The binding site on the ribonuclease P protein component from Bacillota posed a problem of mixed chemistry. Built largely from loops, it placed exposed backbone groups, which need well-aimed hydrogen bonds, among tyrosine rings, nonpolar side chains and charged lysines. Variants of a nanobody were ranked against this surface, each made from and compared with the working design, the best one up to that point. All structures and binding effects described here were computed, not measured.

Target sequence: MLYTQPLNHNRDFCRMYSRGKSLAHPLLVTYVMKNKLGYNRLGITASKKIGNAVKRNRARRIIRQAYFQTEKQLGCGYDIVLVARGRTVLAKSTDLLPVFLSHAKKLGFLAQNITI

Starting nanobody sequence: QWQLVESGGGLVQAGGSLRLSCTASGFSIPPIRIGWYRQTAGNEREWVAFIRDDGITNYADSVEGRFTISRDNAKNTVYLQMNSLKPEDTAVYYCAAFFHNRRTGRITPYWGQGTPVTVSS

Co-folded model of the target and the binder:
Amino acid sequence: MLYTQPLNHNRDFCRMYSRGKSLAHPLLVTYVMKNKLGYNRLGITASKKIGNAVKRNRARRIIRQAYFQTEKQLGCGYDIVLVARGRTVLAKSTDLLPVFLSHAKKLGFLAQNITI
Amino acid sequence: QWQLVESGGGLVQAGGSLRLSCTASGFSIPPIRIGWYRQTAGNEREWVAFIRDDGITNYADSVEGRFTISRDNAKNTVYLQMNSLKPEDTAVYYCAAFFHNRRTGRITPYWGQGTPVTVSS
């Protein structure tokens, strides 16, 4: 990650699930909230329903790579949680790019600043 | 060994302007981003603005359109031009520089001592 820190604490995930804005797609669920840190934090989850540890780690890796490739296009100061779905394990990170960017646009966390 | 030195804080009337400066020295690598945070009594520090190593600028919603961050690489200095100041902008303003730790993957902030800004009505 170039600019993003990990989201580490269970309470932050719980807050995201209860208060965050979200969108769902068969490949990915995205939660977002503004923070006051000035930089993004990212949590990636894959439930046991995805499969064994190998499948869960693959799903997380696919999502992390998609986030990394889009990171420079995102606004700053957001907590983001990305949730793997069953179909995530069968995808490539490039399949997730348009899905995640669509979520970022609709949820309002694409970069909006003017470069001078 | 390293330093982040803020200047330009003070007392100003509402509607006025101030320009803050932050000069960095003694760092062996450039930061991935550098910018400004502010803190009021009894509250957590909040982000104001920063400039990334690739030149992208970002602003908190509360200051967008009023504040402008810029950088002079030759002087290792970052500026915050604060226009149309409001009493709500009253805070201690801190310069912050963020660096990659390549061993841990963490991004670590380094802070200046702060420069107080008071906006009177």

Numbering runs sequentially along each chain and follows no antibody scheme. In the starting model, the nanobody's CDR loops gathered around target Tyr3, while its framework met the stretch from target Lys34 to Gly38.

The first step, D53L, replaced a CDR2 aspartate that hydrogen-bonded to target Tyr3. The predicted verdict was that binding worsened. The variant could not be placed on the target with confidence, so its contacts were unknown. Leucine resembles aspartate in shape, but its side chain cannot accept a hydrogen bond, which may explain the loss.

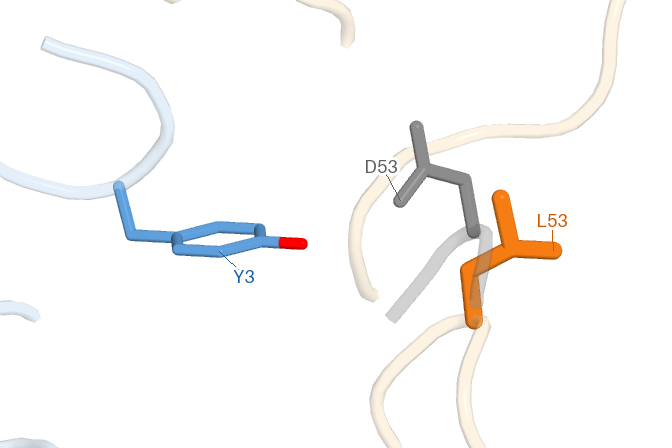
D53L is shown beside target Tyr3, with the old side chain in gray, the new one in orange and the target in blue. Here and below, any dashes link polar atoms that lie close in one sampled model; the text goes by what most predictions agree on, which may be fewer bonds.

F50Y added a hydroxyl to a CDR2 ring that rested against target Gly38 and Cys76. The computed call was reduced binding, and no dependable arrangement of the complex emerged. A ring lying against such small residues may have no room for a hydroxyl, or no partner to repay its removal from water.

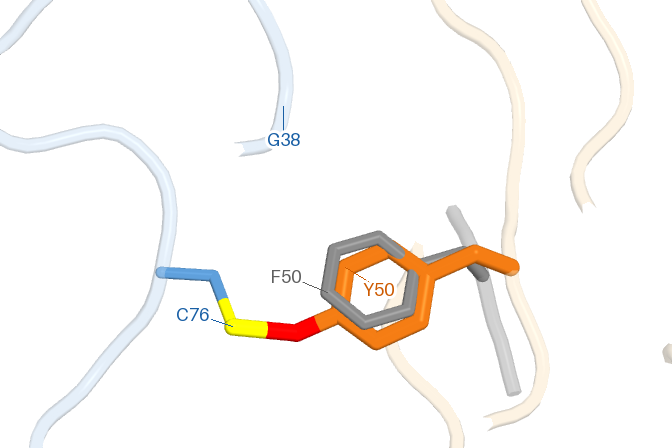
F50Y is shown with target Gly38 and Cys76.

D54Y put a large aromatic residue in place of a CDR2 aspartate that only grazed target Tyr3 and Lys72. Predicted affinity was compromised, and the variant's position was uncertain. The aspartate may have contributed through attraction to the lysine or by shaping its own loop, neither of which requires close packing.

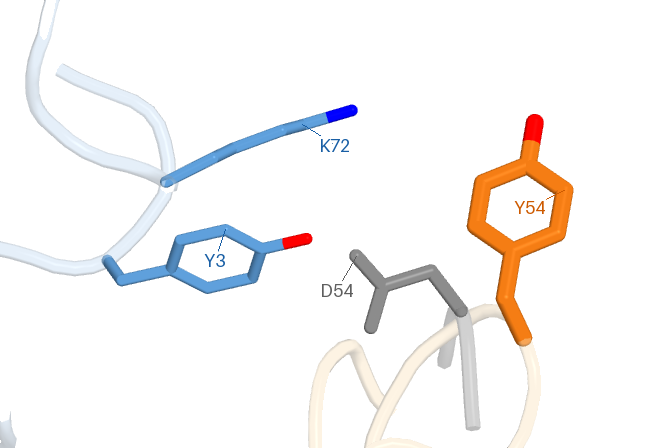
D54Y is overlaid on the earlier design's pose, with target Tyr3 and Lys72.

R52W exchanged a CDR2 arginine that lay against target Tyr3 for tryptophan. Modelled binding worsened, and no reliable contacts could be assigned. Both side chains can stack on a tyrosine, but the rigid, neutral indole probably could not reproduce the arginine's reach and polar tip.

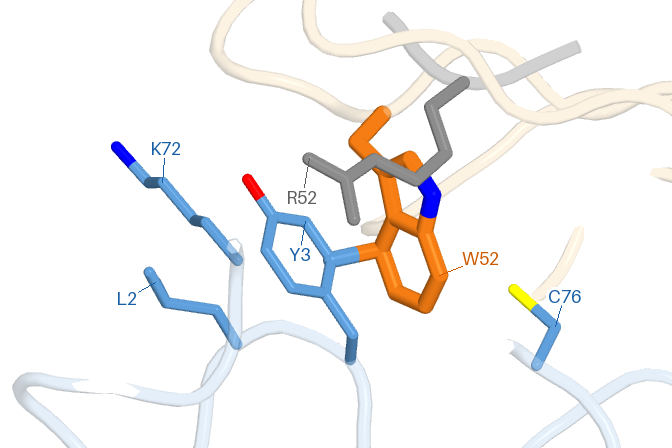
R52W is shown among target Leu2, Tyr3, Lys72 and Cys76.

D54E lengthened the aspartate bordering target Tyr3 and Lys72 by one methylene while keeping its charge. The mutation was predicted to reduce binding. The bound geometry remained unresolved, but the result suggested that negative charge alone was insufficient and that the carboxylate's distance from the backbone mattered.

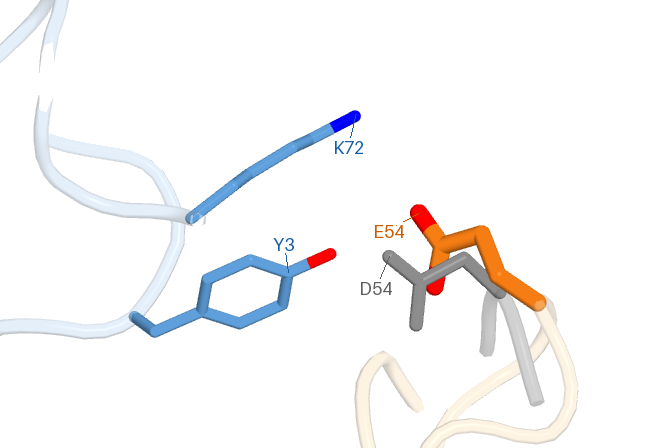
D54E is superimposed on the earlier design's pose, beside target Tyr3 and Lys72.

D54G removed the same side chain, along with its glancing contact with target Tyr3 and Lys72. Computed affinity fell, again without a trustworthy model of the complex. Glycine adds no bulk, so crowding could not explain every loss at this position. A specific role for aspartate, perhaps in bracing the CDR2 turn, seemed more likely.

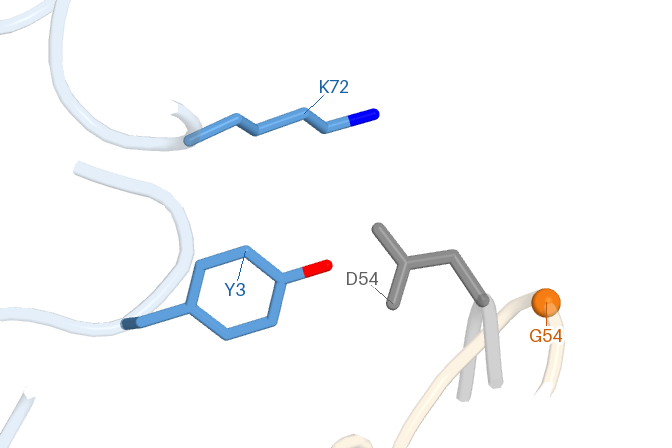
D54G is laid onto the earlier design's pose, with target Tyr3 and Lys72.

R52N substituted a short, neutral amide for the arginine alongside target Tyr3. The modelled verdict was weaker binding, with no secure placement of the nanobody. Asparagine can still donate hydrogen bonds, but it probably lacked the length to cover the tyrosine ring.

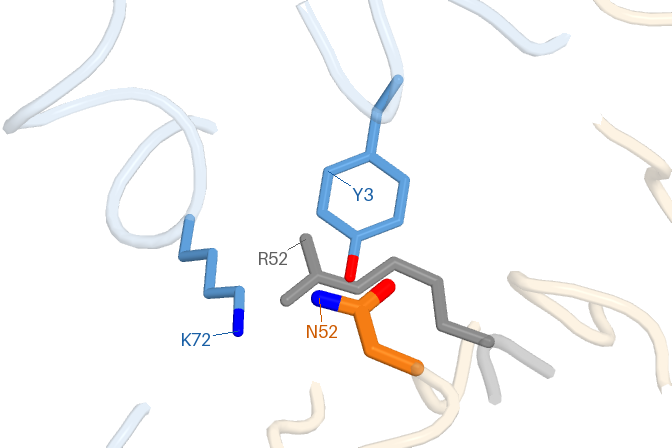
R52N is shown with target Tyr3 and Lys72.

R52D reversed the charge of that arginine next to target Tyr3. The prediction called for reduced binding and left the contacts undetermined. An acid might seem suited to nearby target Lys72, yet aromatic, amide and acidic replacements had all ranked lower, which pointed to arginine's combination of length and a flat, charged end. The starting sequence remained the working design.

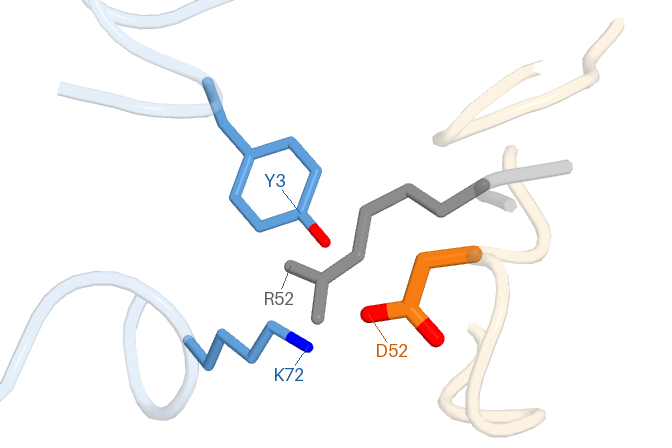
R52D is shown near target Tyr3 and Lys72.

T57L placed a larger, nonpolar side chain at a CDR2 position where threonine brushed target Asn113. Predicted affinity improved, and the mutation entered the working design. The leucine itself only skimmed target Thr115, but contacts shifted elsewhere. Binder Arg33 moved its hydrogen bond from the backbone of target Tyr3 to that of Gly38, and left target Tyr39 to lie against Cys76. Binder Glu46 also met target Lys36. The benefit may therefore have come from a resettling of the interface, since the leucine's own contact explained little.

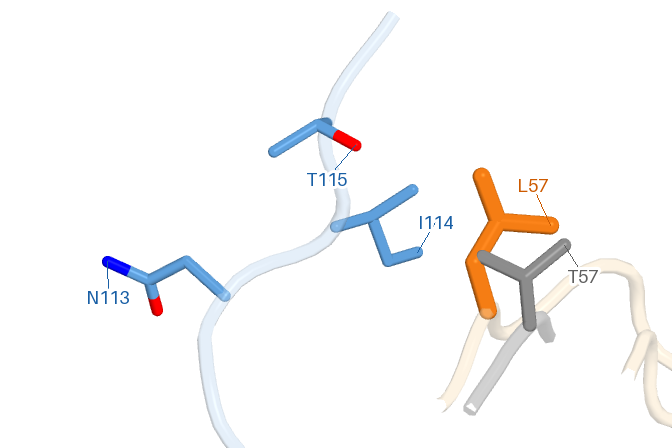
T57L is shown with target Asn113, Ile114 and Thr115.

D53I introduced a branched hydrocarbon in place of the aspartate that now both hydrogen-bonded to target Tyr3 and pressed against it. Binding worsened in the prediction, and the variant had no well-defined bound position. As with leucine, nonpolar surface apparently could not make up for the missing hydrogen-bond acceptor.

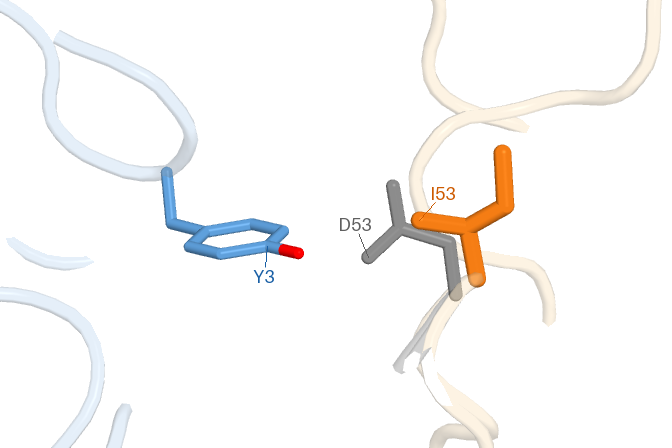
D53I is shown beside target Tyr3.

D54Q changed the aspartate at the fringe of target Tyr3 and Lys72 to a longer, neutral amide. The computed call was a large reduction in binding. No credible pose was available to explain the size of the drop. Glutamine altered both charge and length, consistent with a need for the short carboxylate, although it was tested on a different working design from the earlier replacements.

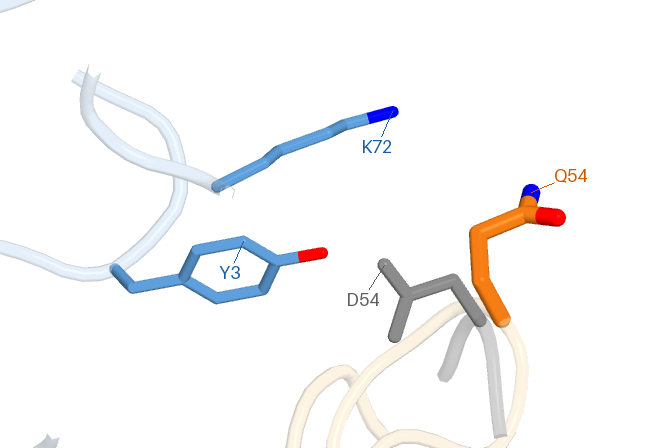
D54Q is overlaid on the earlier design's pose, near target Tyr3 and Lys72.

N58F replaced a CDR2 asparagine that touched target Cys76 with phenylalanine. Modelled affinity improved, and the mutation was carried forward with T57L. The ring kept the contact with target Cys76 and extended over Gly75. Glycine leaves the backbone accessible, so a flat, nonpolar ring plausibly covered this patch better than a small amide had.

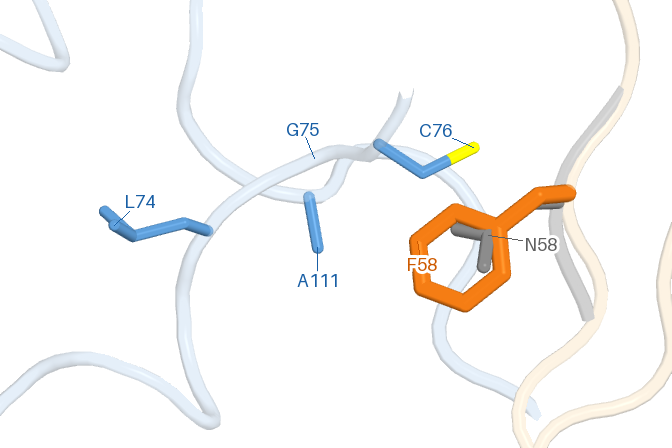
N58F is shown with target Leu74, Gly75, Cys76 and Ala111.

D53Y put tyrosine where the aspartate held target Tyr3 by hydrogen bonding and packing. The predicted verdict was poorer binding, and the mutation was dropped. The new ring made no persistent contact with the target. Binder Arg33 regained target Tyr39, but binder Phe98 lost it, and the backbone of binder Gly105 lost a hydrogen bond to target Gln5. The tyrosine's hydroxyl probably lay too far out to stand in for the compact carboxylate.

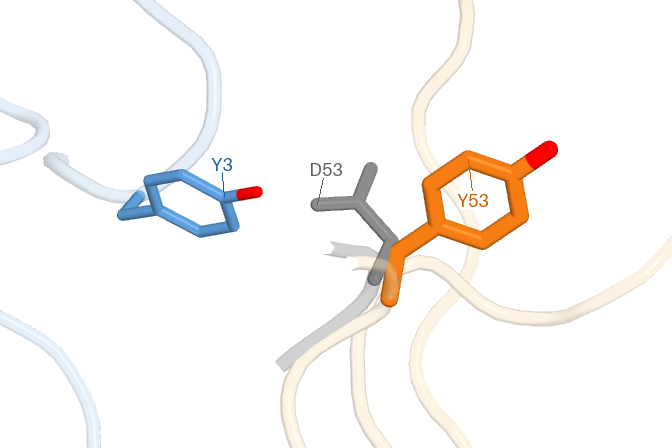
D53Y is shown next to target Tyr3.

F98L exchanged a CDR3 phenylalanine that leaned on target Tyr39 for the smaller leucine. The prediction was greatly enhanced binding, and the mutation joined the working design. The leucine made only marginal contact with target Gly38 and Tyr39, and the backbone hydrogen bond from binder Gly105 to target Gln5 disappeared. However, binder Glu44 formed a salt bridge with target Lys36, binder Trp47 settled against target Leu37, and binder Ile107 reached target Tyr39. Removing the bulky ring may have let the surrounding surfaces fit together more closely.

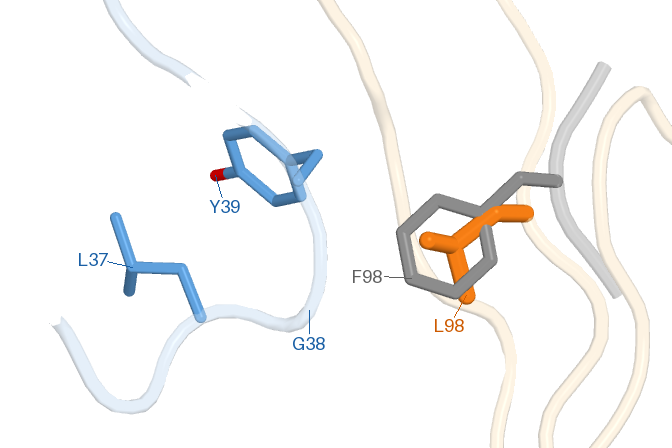
F98L is shown with target Leu37, Gly38 and Tyr39.

G105S added a small polar side chain to a CDR3 glycine in faint contact with target Thr4, Gln5 and Pro6. Expected affinity was essentially unaltered, and glycine was retained. The serine sat against target Pro6, but this contact was presumably too modest to matter or was offset by the loss of glycine's backbone freedom.

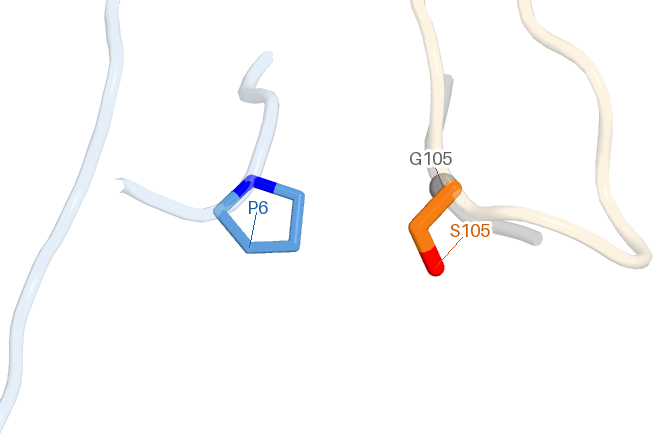
G105S is shown beside target Pro6.

L57I moved the branch point of a CDR2 leucine that by then had no lasting contact with the target. Predicted binding held about steady, and leucine stayed. Isoleucine likewise found no consistent partner, suggesting that the interface scarcely distinguished between these similar nonpolar side chains.

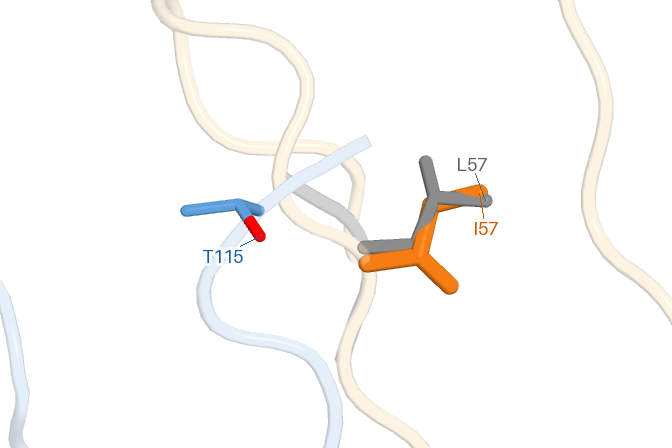
L57I is shown with target Thr115.

The best design overall was T57L+N58F+F98L, which ranked far above the start in predicted binding and had a confidently modelled interface.

Final nanobody sequence: QWQLVESGGGLVQAGGSLRLSCTASGFSIPPIRIGWYRQTAGNEREWVAFIRDDGILFYADSVEGRFTISRDNAKNTVYLQMNSLKPEDTAVYYCAALFHNRRTGRITPYWGQGTPVTVSS

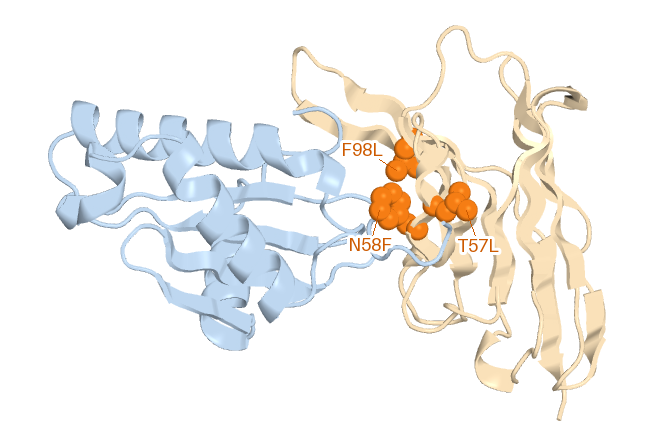
The whole final complex is shown with the target in pale blue, the binder in pale orange and the side chains that differ from the start as orange spheres.

Taken together, the predictions favored a binder that surrounded target Tyr3 with the nonpolar Ile32 and Ile107, the long Arg52 and the hydrogen-bonding Asp53. In the final model, binder Arg52 also bonded to the backbone of target Lys72. Binder Arg33, Tyr37 and Trp47 supplied hydrogen bonds to the target backbone from Asn35 to Gly38, while the binder's acidic Asp61 and Glu44 paired with target Lys34 and Lys36, respectively. Of these positions, only 52 and 53 were varied, so the other roles rested on modelled contacts alone.

The preferred binder also had phenylalanine at positions 50 and 58, over target Gly38 and Gly75, together with aspartate at 54, leucine or isoleucine at 57, and leucine instead of phenylalanine at 98. The predictions argued against adding a hydroxyl at binder position 50 and against every tested replacement of binder Arg52, Asp53 or Asp54, even one that preserved the charge.